User: A loop tryptophan sits beside a stretch of strands on my target, a DUF3168 domain-containing protein. What does this site want from a minibinder?

Target: MGAEEAITTALNSFFTMFDVPVYPEDSVPPGSSLPYITVKLVIPKGFDESSTFHARLWYPVDGGKLPLIRKADEIRAAIGDWLTIECEGGAILLCAGNPWAQPMGNPPEKYLCTYLIFDVTSFVV

Starting binder: SRPPAERREFMKTPEGKLIQERMAAIYRKAEAEKAEAARALAKVEAHGKGDKDAEGRRLNHQYRRAKSKAENLLKIYDMLGAQL

A model of the two together, with the target as the first chain:
């Protein structure tokens, strides 16, 4: 397994832990029910190299902002200051970006969305 | 992981040597982060107010973050070592 595939697999597995459906940003099936997470990965190209990537939390307006805020907090807590994730060939080191979360404005009132920003460093051989 | 005799032979191969080189690089990064944590801790102590004002909280955050990074780098060092 190549390093890019190993890192992609590790990051996708991480996002499955939060009990919300997860899709690649460009592959959300039509008619998917809220809430869900979309992920746009940017993978470091070499050992000890870093990249920044985003995920978006998409929540219905009906429950207000609190469920979205709590889920963002849950993901942030899972990272802590630094999170090591084992993968084939080594590990990656994940941290929350700064800023961590950026709410998107309320568009034509059908959903709530926030960006979550992540920094990842590869230690895959 | 390998039995000790097999590990010693693997460590002589090009693959084993690459892993050892990467481990050494990670160890040096961990040592640098420990040094940064030590410098940050000294600033926390020199400030002397703990987390009671914004500067103390900022300094403690710098300390905690560097310390945590060092700890995680050493986990990665151990993970790579287990491949030997």
């Amino acid at each position: 397994m190549g390093a890019e595939e190993a890192i992609t697999t590790a990051l996708n597995s991480f996002f499955t832990m939060f009990d919300v459906p997860v899709y690649p940003e460009d592959s959300v099936p039509p008619g998917s029910s809220l809430p869900y997470i979309t992920v746009k990965l940017v993978i470091p190209k070499g050992f000890d190299e870093s990249s920044t990537f985003h995920a978006r939390l998409w929540y219905p307006v009906d429950g207000g902002k609190l469920p979205l805020i709590r889920k963002a907090d849950e993901i942030r807590a899972a990272i802590g200051d630094w999170l090591t994730i084992e993968c084939e060939g080594g590990a990656i080191l994940l941290c929350a970006g700064n800023p961590w979360a950026q709410p998107m404005g309320n568009p034509p009132e059908k959903y709530l969305c926030t960006y979550l920003i992540f920094d990842v460093t590869s230690f895959v051989v | 992981s390998r039995p000790p005799a097999e590990r010693r032979e693997f460590m002589k191969t090009p693959e084993g040597k690459l892993i050892q080189e990467r481990m050494a690089a990670i160890y040096r990064k961990a040592e640098a982060e420990k040094a940064e944590a030590a410098r940050a801790l000294a600033k926390v102590e020199a400030h002397g107010k703990g987390d009671k004002d914004a500067e103390g909280r900022r300094l403690n955050h710098q300390y905690r973050r560097a310390k945590s990074k060092a700890e995680n780098l050493l986990k990665i060092y151990d993970m790579l070592g287990a491949q030997l």

Model: The binder meets it with helices 2 and 3. All structures and binding outcomes here are computed predictions, not measurements. Each variant mutates the binder and is compared with the baseline, the best design so far.

User: S68, on helix 3, touches target D81. What does S68Q do?

Model: It is predicted to bind far worse. Q68 shifts to target W82, and binder N72 loses its W82 packing and its hydrogen bond to target T84's backbone. The longer side chain probably crowds its neighbours.

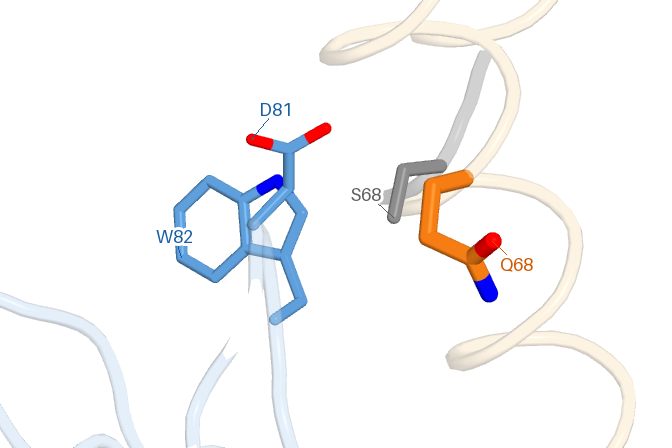
S68Q near target D81 and W82, with the old side chain gray, the new one orange and target residues blue. Each close-up shows one of several predicted models, with close polar atoms joined by dashes; only those that persist from model to model count as bonds in the text.

User: N72 hydrogen-bonds to target W82 and T84 and lies against W82 and L93. What about N72E?

Model: This is a better predicted binder and becomes the baseline. Glutamate keeps the packing and a hydrogen bond to T84, but the contacts don't explain the gain.

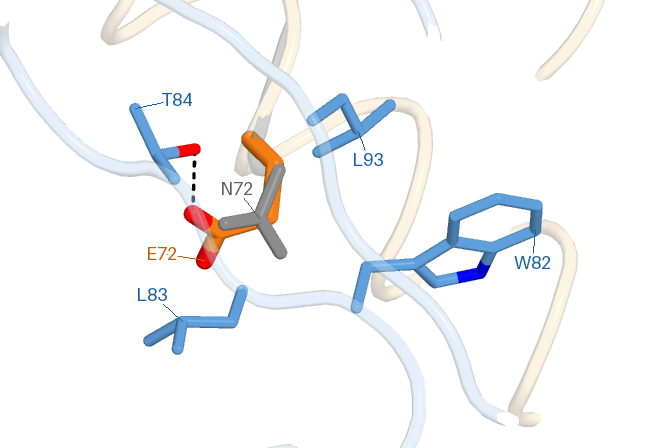
N72E beside target W82, T84 and L93.

User: And A25I, at a helix 2 position with no steady target contact?

Model: It is predicted to be tolerated, without benefit. I25 reaches target F47, apparently adding little, so alanine stays.

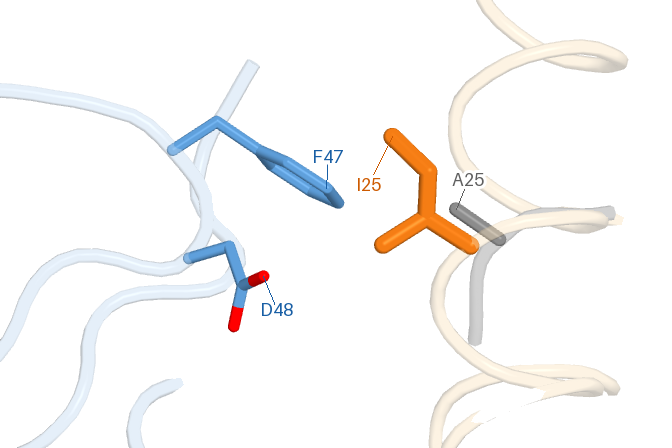
A25I near target F47 and D48.

User: R22 rests on target F47 and V125. How does R22M fare?

Model: Predicted binding is about the same. Methionine touches both, suggesting that arginine contributes through its hydrocarbon stem more than its charge.

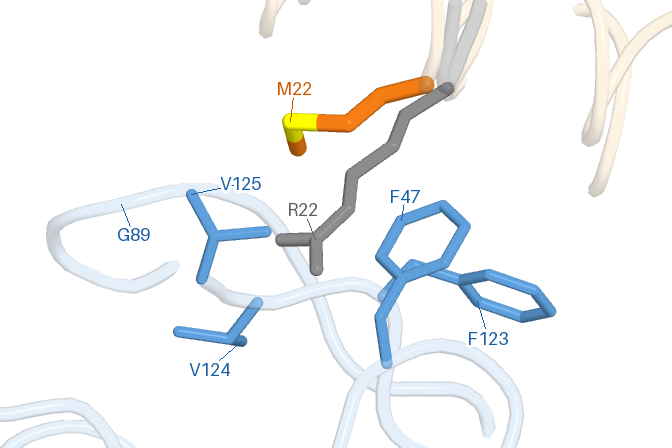
R22M near target F47, F123 and V125.

User: M79, on helix 3, contacts target T84 and E86. What happens with M79I?

Model: The mutation is predicted to stabilize the complex and joins the baseline. I79 lies against target E86 and G90, binder I76 gains target L93, and binder Q83 hydrogen-bonds to target G89's backbone. The shorter, branched side chain may let the helix settle closer.

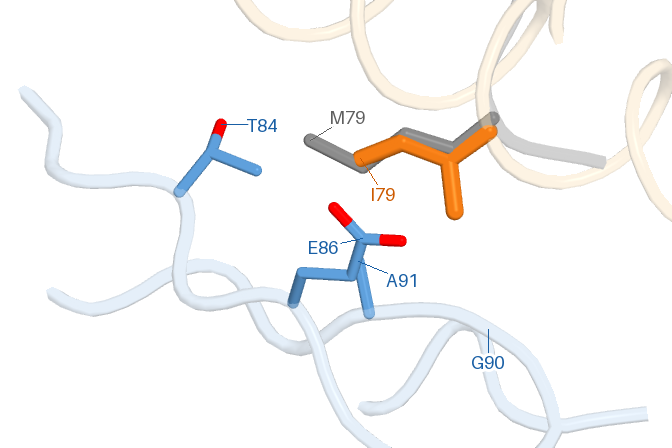
M79I among target T84, E86, G90 and A91.

User: E72 touches target W82 and L93 and now bonds to both T84's side chain and its backbone. What about E72Q?

Model: The variant is predicted to bind about equally well. Glutamine keeps the packing and the side-chain bond, so the negative charge seems dispensable.

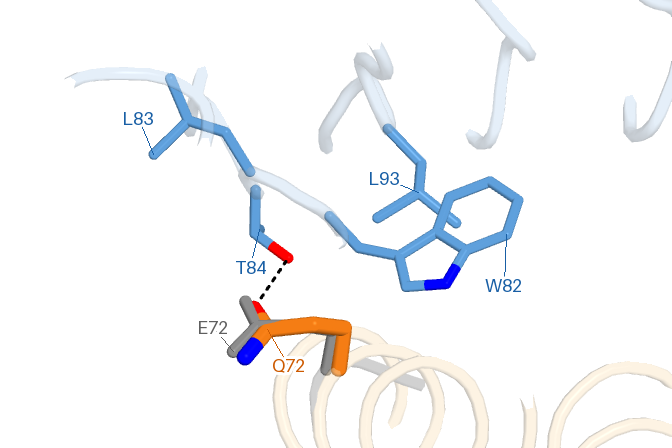
E72Q beside target W82, T84 and L93.

User: In this baseline, R22 touches only target F47. And R22W?

Model: That makes a poorer predicted binder. Tryptophan reaches target F47 and V125, but binder L18 and L80 lose V125, and Q83 loses its bond to target G89. The bulky ring may displace neighbouring contacts.

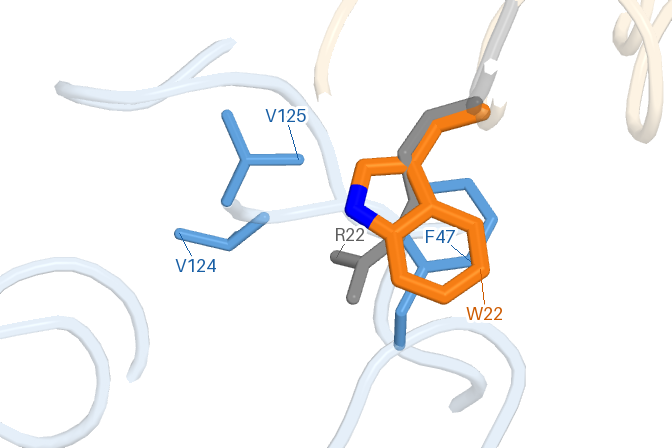
R22W near target F47 and V125.

User: I26 contacts target F47 and F123, while K69 and E72 share target W82 and L93. What if I26V, K69G and E72K come together?

Model: The variant is far less likely to bind, by the model. V26 keeps both partners, but G69 only grazes W82, and K72 loses L93 and the bonds to target T84. Glycine may also loosen the helix, though no single mutation can be blamed.

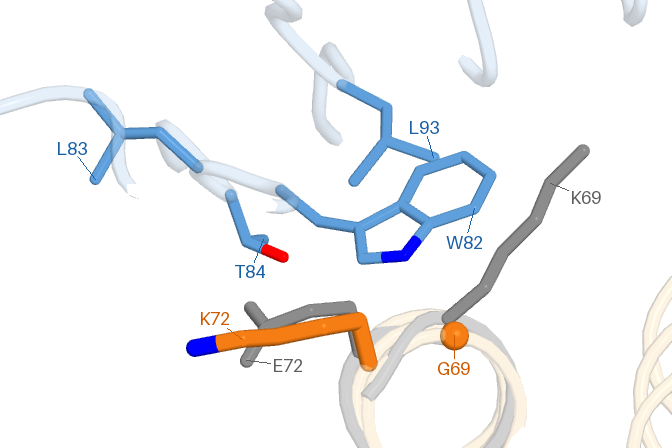
E72K and K69G beside target W82, T84 and L93.

User: I19 brushes target V125, K29 pairs with target D48 and touches F123, and L80 meets target F47 and V125. How about I19V, K29L and L80E?

Model: Together they are predicted to destabilize the complex. V19 has no steady contact, L29 keeps F123 without the salt bridge, and E80 only skims the target. Losing a charge pair and placing a carboxylate by a hydrophobic patch could each contribute.

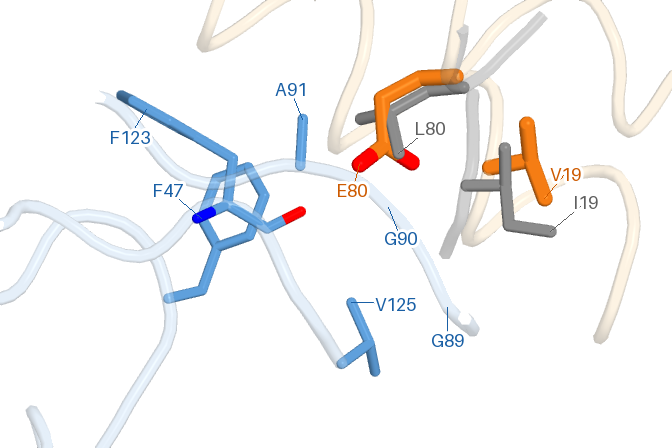
L80E and I19V near target F47, F123 and V125.

User: I76 sits among target T84, A91, L93 and F123. What does I76W do?

Model: It is predicted to be severely damaging. The model cannot place this binder reliably, so there are no new contacts to interpret. Tryptophan is probably too large for the space isoleucine fills.

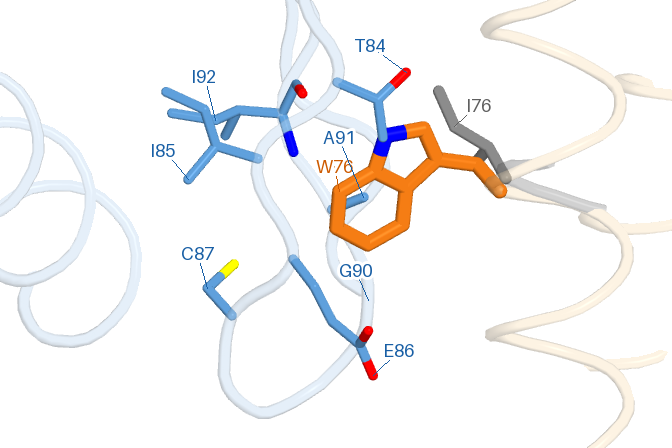
I76W laid onto the baseline's pose, near target T84, E86 and A91.

User: Q83 touches target G89 and bonds to its backbone. And Q83N?

Model: Predicted binding hardly changes. The shorter asparagine loses the bond and only brushes target G89 and G90, so that bond appears to matter little.

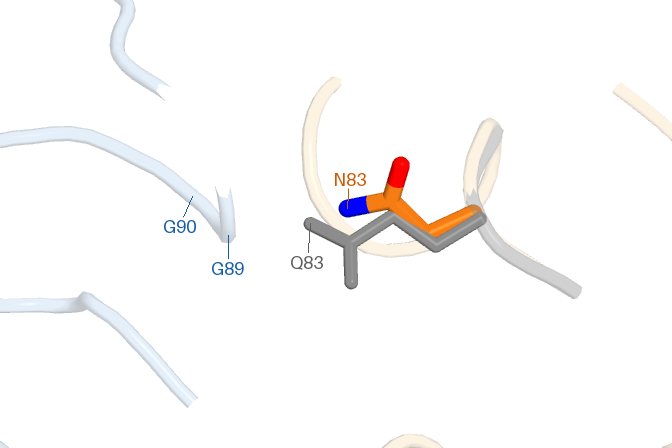
Q83N near target G89 and G90.

User: Binder A82 has no steady partner. What about A82R?

Model: The mutation is predicted to be neutral. Arginine forms a salt bridge with target E86, perhaps too exposed to water to add much.

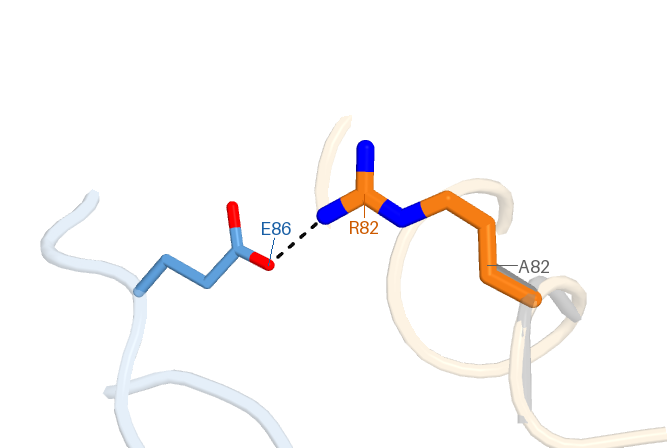
A82R near target E86.

User: E72 still bonds to target T84 and touches W82 and L93. What does reverting it with E72N do?

Model: The variant is about as likely to bind, by the model, and E72 stays. Asparagine makes the same contacts. Glutamate's earlier advantage may depend on the surroundings, which now include I79.

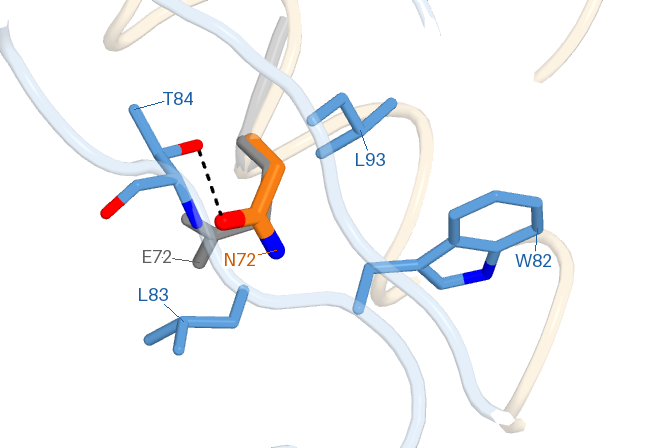
E72N beside target W82, T84 and L93.

User: R64 now only grazes target D81. How does R64K fare?

Model: It is predicted to bind much the same. Lysine has no steady target contact, consistent with a peripheral position.

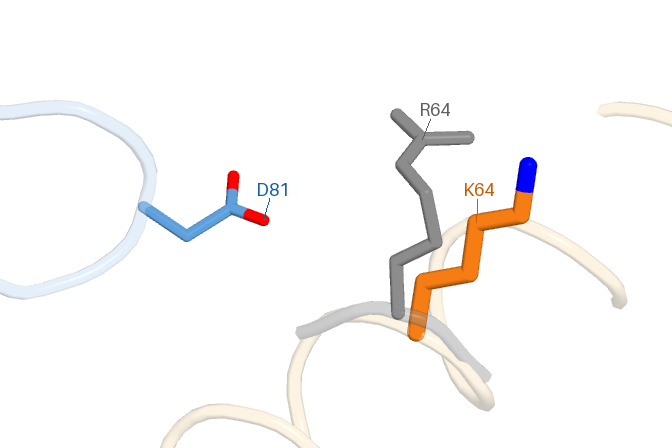
R64K near target D81.

User: And E72T, given E72's hydrogen bonds to target T84?

Model: This is a far poorer predicted binder. Threonine still touches target W82 and L93 but loses both T84 bonds, while binder R65 loses its bonds to target D81 and W82. Branched and short, it probably cannot reach where asparagine, glutamate and glutamine do.

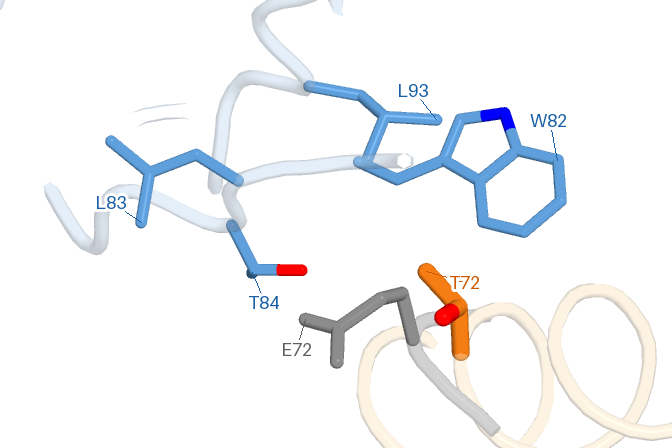
E72T beside target W82, T84 and L93.

User: K69 lies across target W82 and L93. What happens with K69M?

Model: It is predicted to bind worse. Methionine keeps both partners, so the contacts leave this unexplained. Lysine's positive charge may suit the aromatic ring or the nearby acidic target D81.

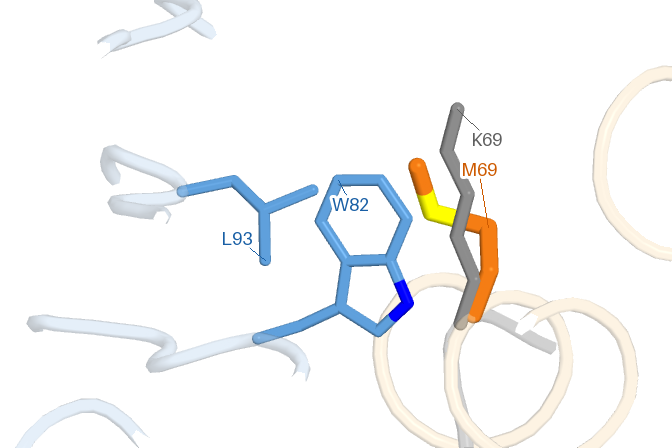
K69M against target W82 and L93.

User: R22 touches target F47, I26 touches F47 and F123, and E72 bonds to target T84. What about R22K, I26V and E72N together?

Model: The combination is predicted to be advantageous, and all three enter the baseline. K22 spans target F47 and V125, V26 keeps its partners, and N72 adds a bond to target W82's backbone. Binder I79 gains target A91, while L80 loses V125. Smaller side chains may seat the helices better, but no mutation earns the credit individually, and E72N alone is neutral.

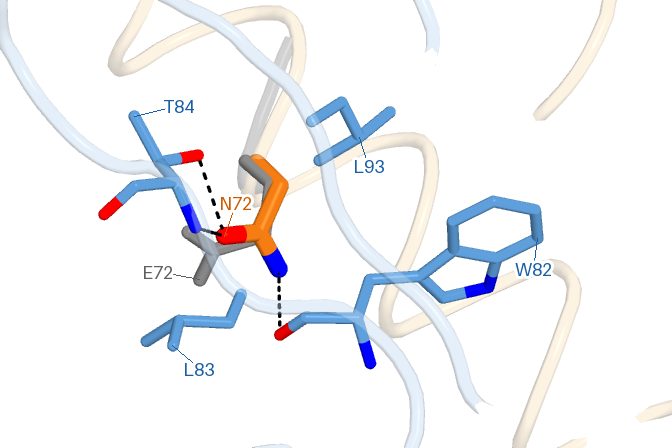
E72N in the combined variant, beside target W82, T84 and L93.

User: N72 now bonds to the backbones of target W82 and T84, plus T84's side chain. And N72Q?

Model: The change is predicted to be tolerated, with no gain. Glutamine drops the backbone bonds but keeps the side-chain bond and the packing on target W82 and L93, which apparently suffice.

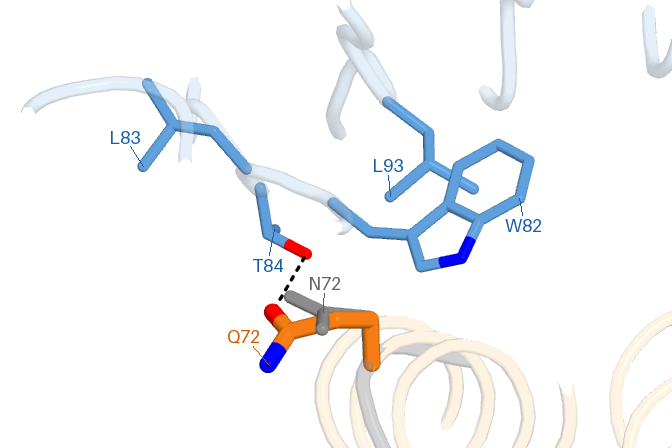
N72Q beside target W82, T84 and L93.

User: R65 bonds to target D81's backbone, and both touches target W82 and bonds to it through its own backbone. What does R65H do?

Model: Predicted binding stays level, so R65 remains. Histidine loses the D81 bond but preserves both W82 interactions, which are likely the more useful ones.

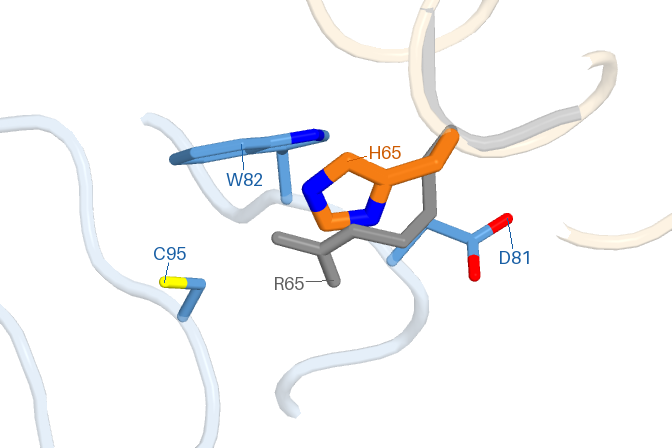
R65H near target D81, W82 and C95.

User: Which design is best overall?

Model: The one carrying R22K, I26V and M79I, with position 72 back at asparagine. It is predicted to bind far better than the start, with a confidently modelled interface.

Its sequence: SRPPAERREFMKTPEGKLIQEKMAAVYRKAEAEKAEAARALAKVEAHGKGDKDAEGRRLNHQYRRAKSKAENLLKIYDILGAQL

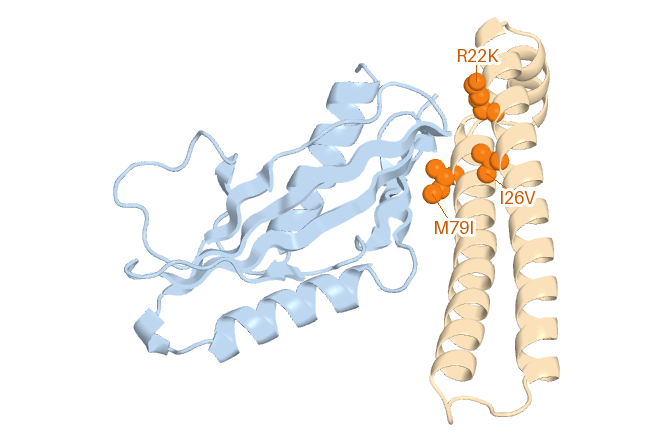
The final complex, with the target pale blue, the binder pale orange and side chains that differ from the start as orange spheres.

User: So what does this target want from a binder?

Model: On helix 3, the predictions favor asparagine, glutamate or glutamine at 72, hydrogen-bonding to target T84 while lying against W82 and L93. They also favor a small serine at 68, lysine at 69 over target W82, and isoleucine at 76 and 79 along the target's strands.

Around target F47, F123 and V125, they favor moderately sized hydrocarbon surfaces, supplied by binder K22, V26 and L80, with K29 pairing with target D48, although that evidence comes largely from combined mutations.

They disfavor tryptophan at 22 or 76, glutamine at 68, methionine at 69 and threonine at 72. Extra contacts from binder positions 25 and 82 bring no predicted benefit.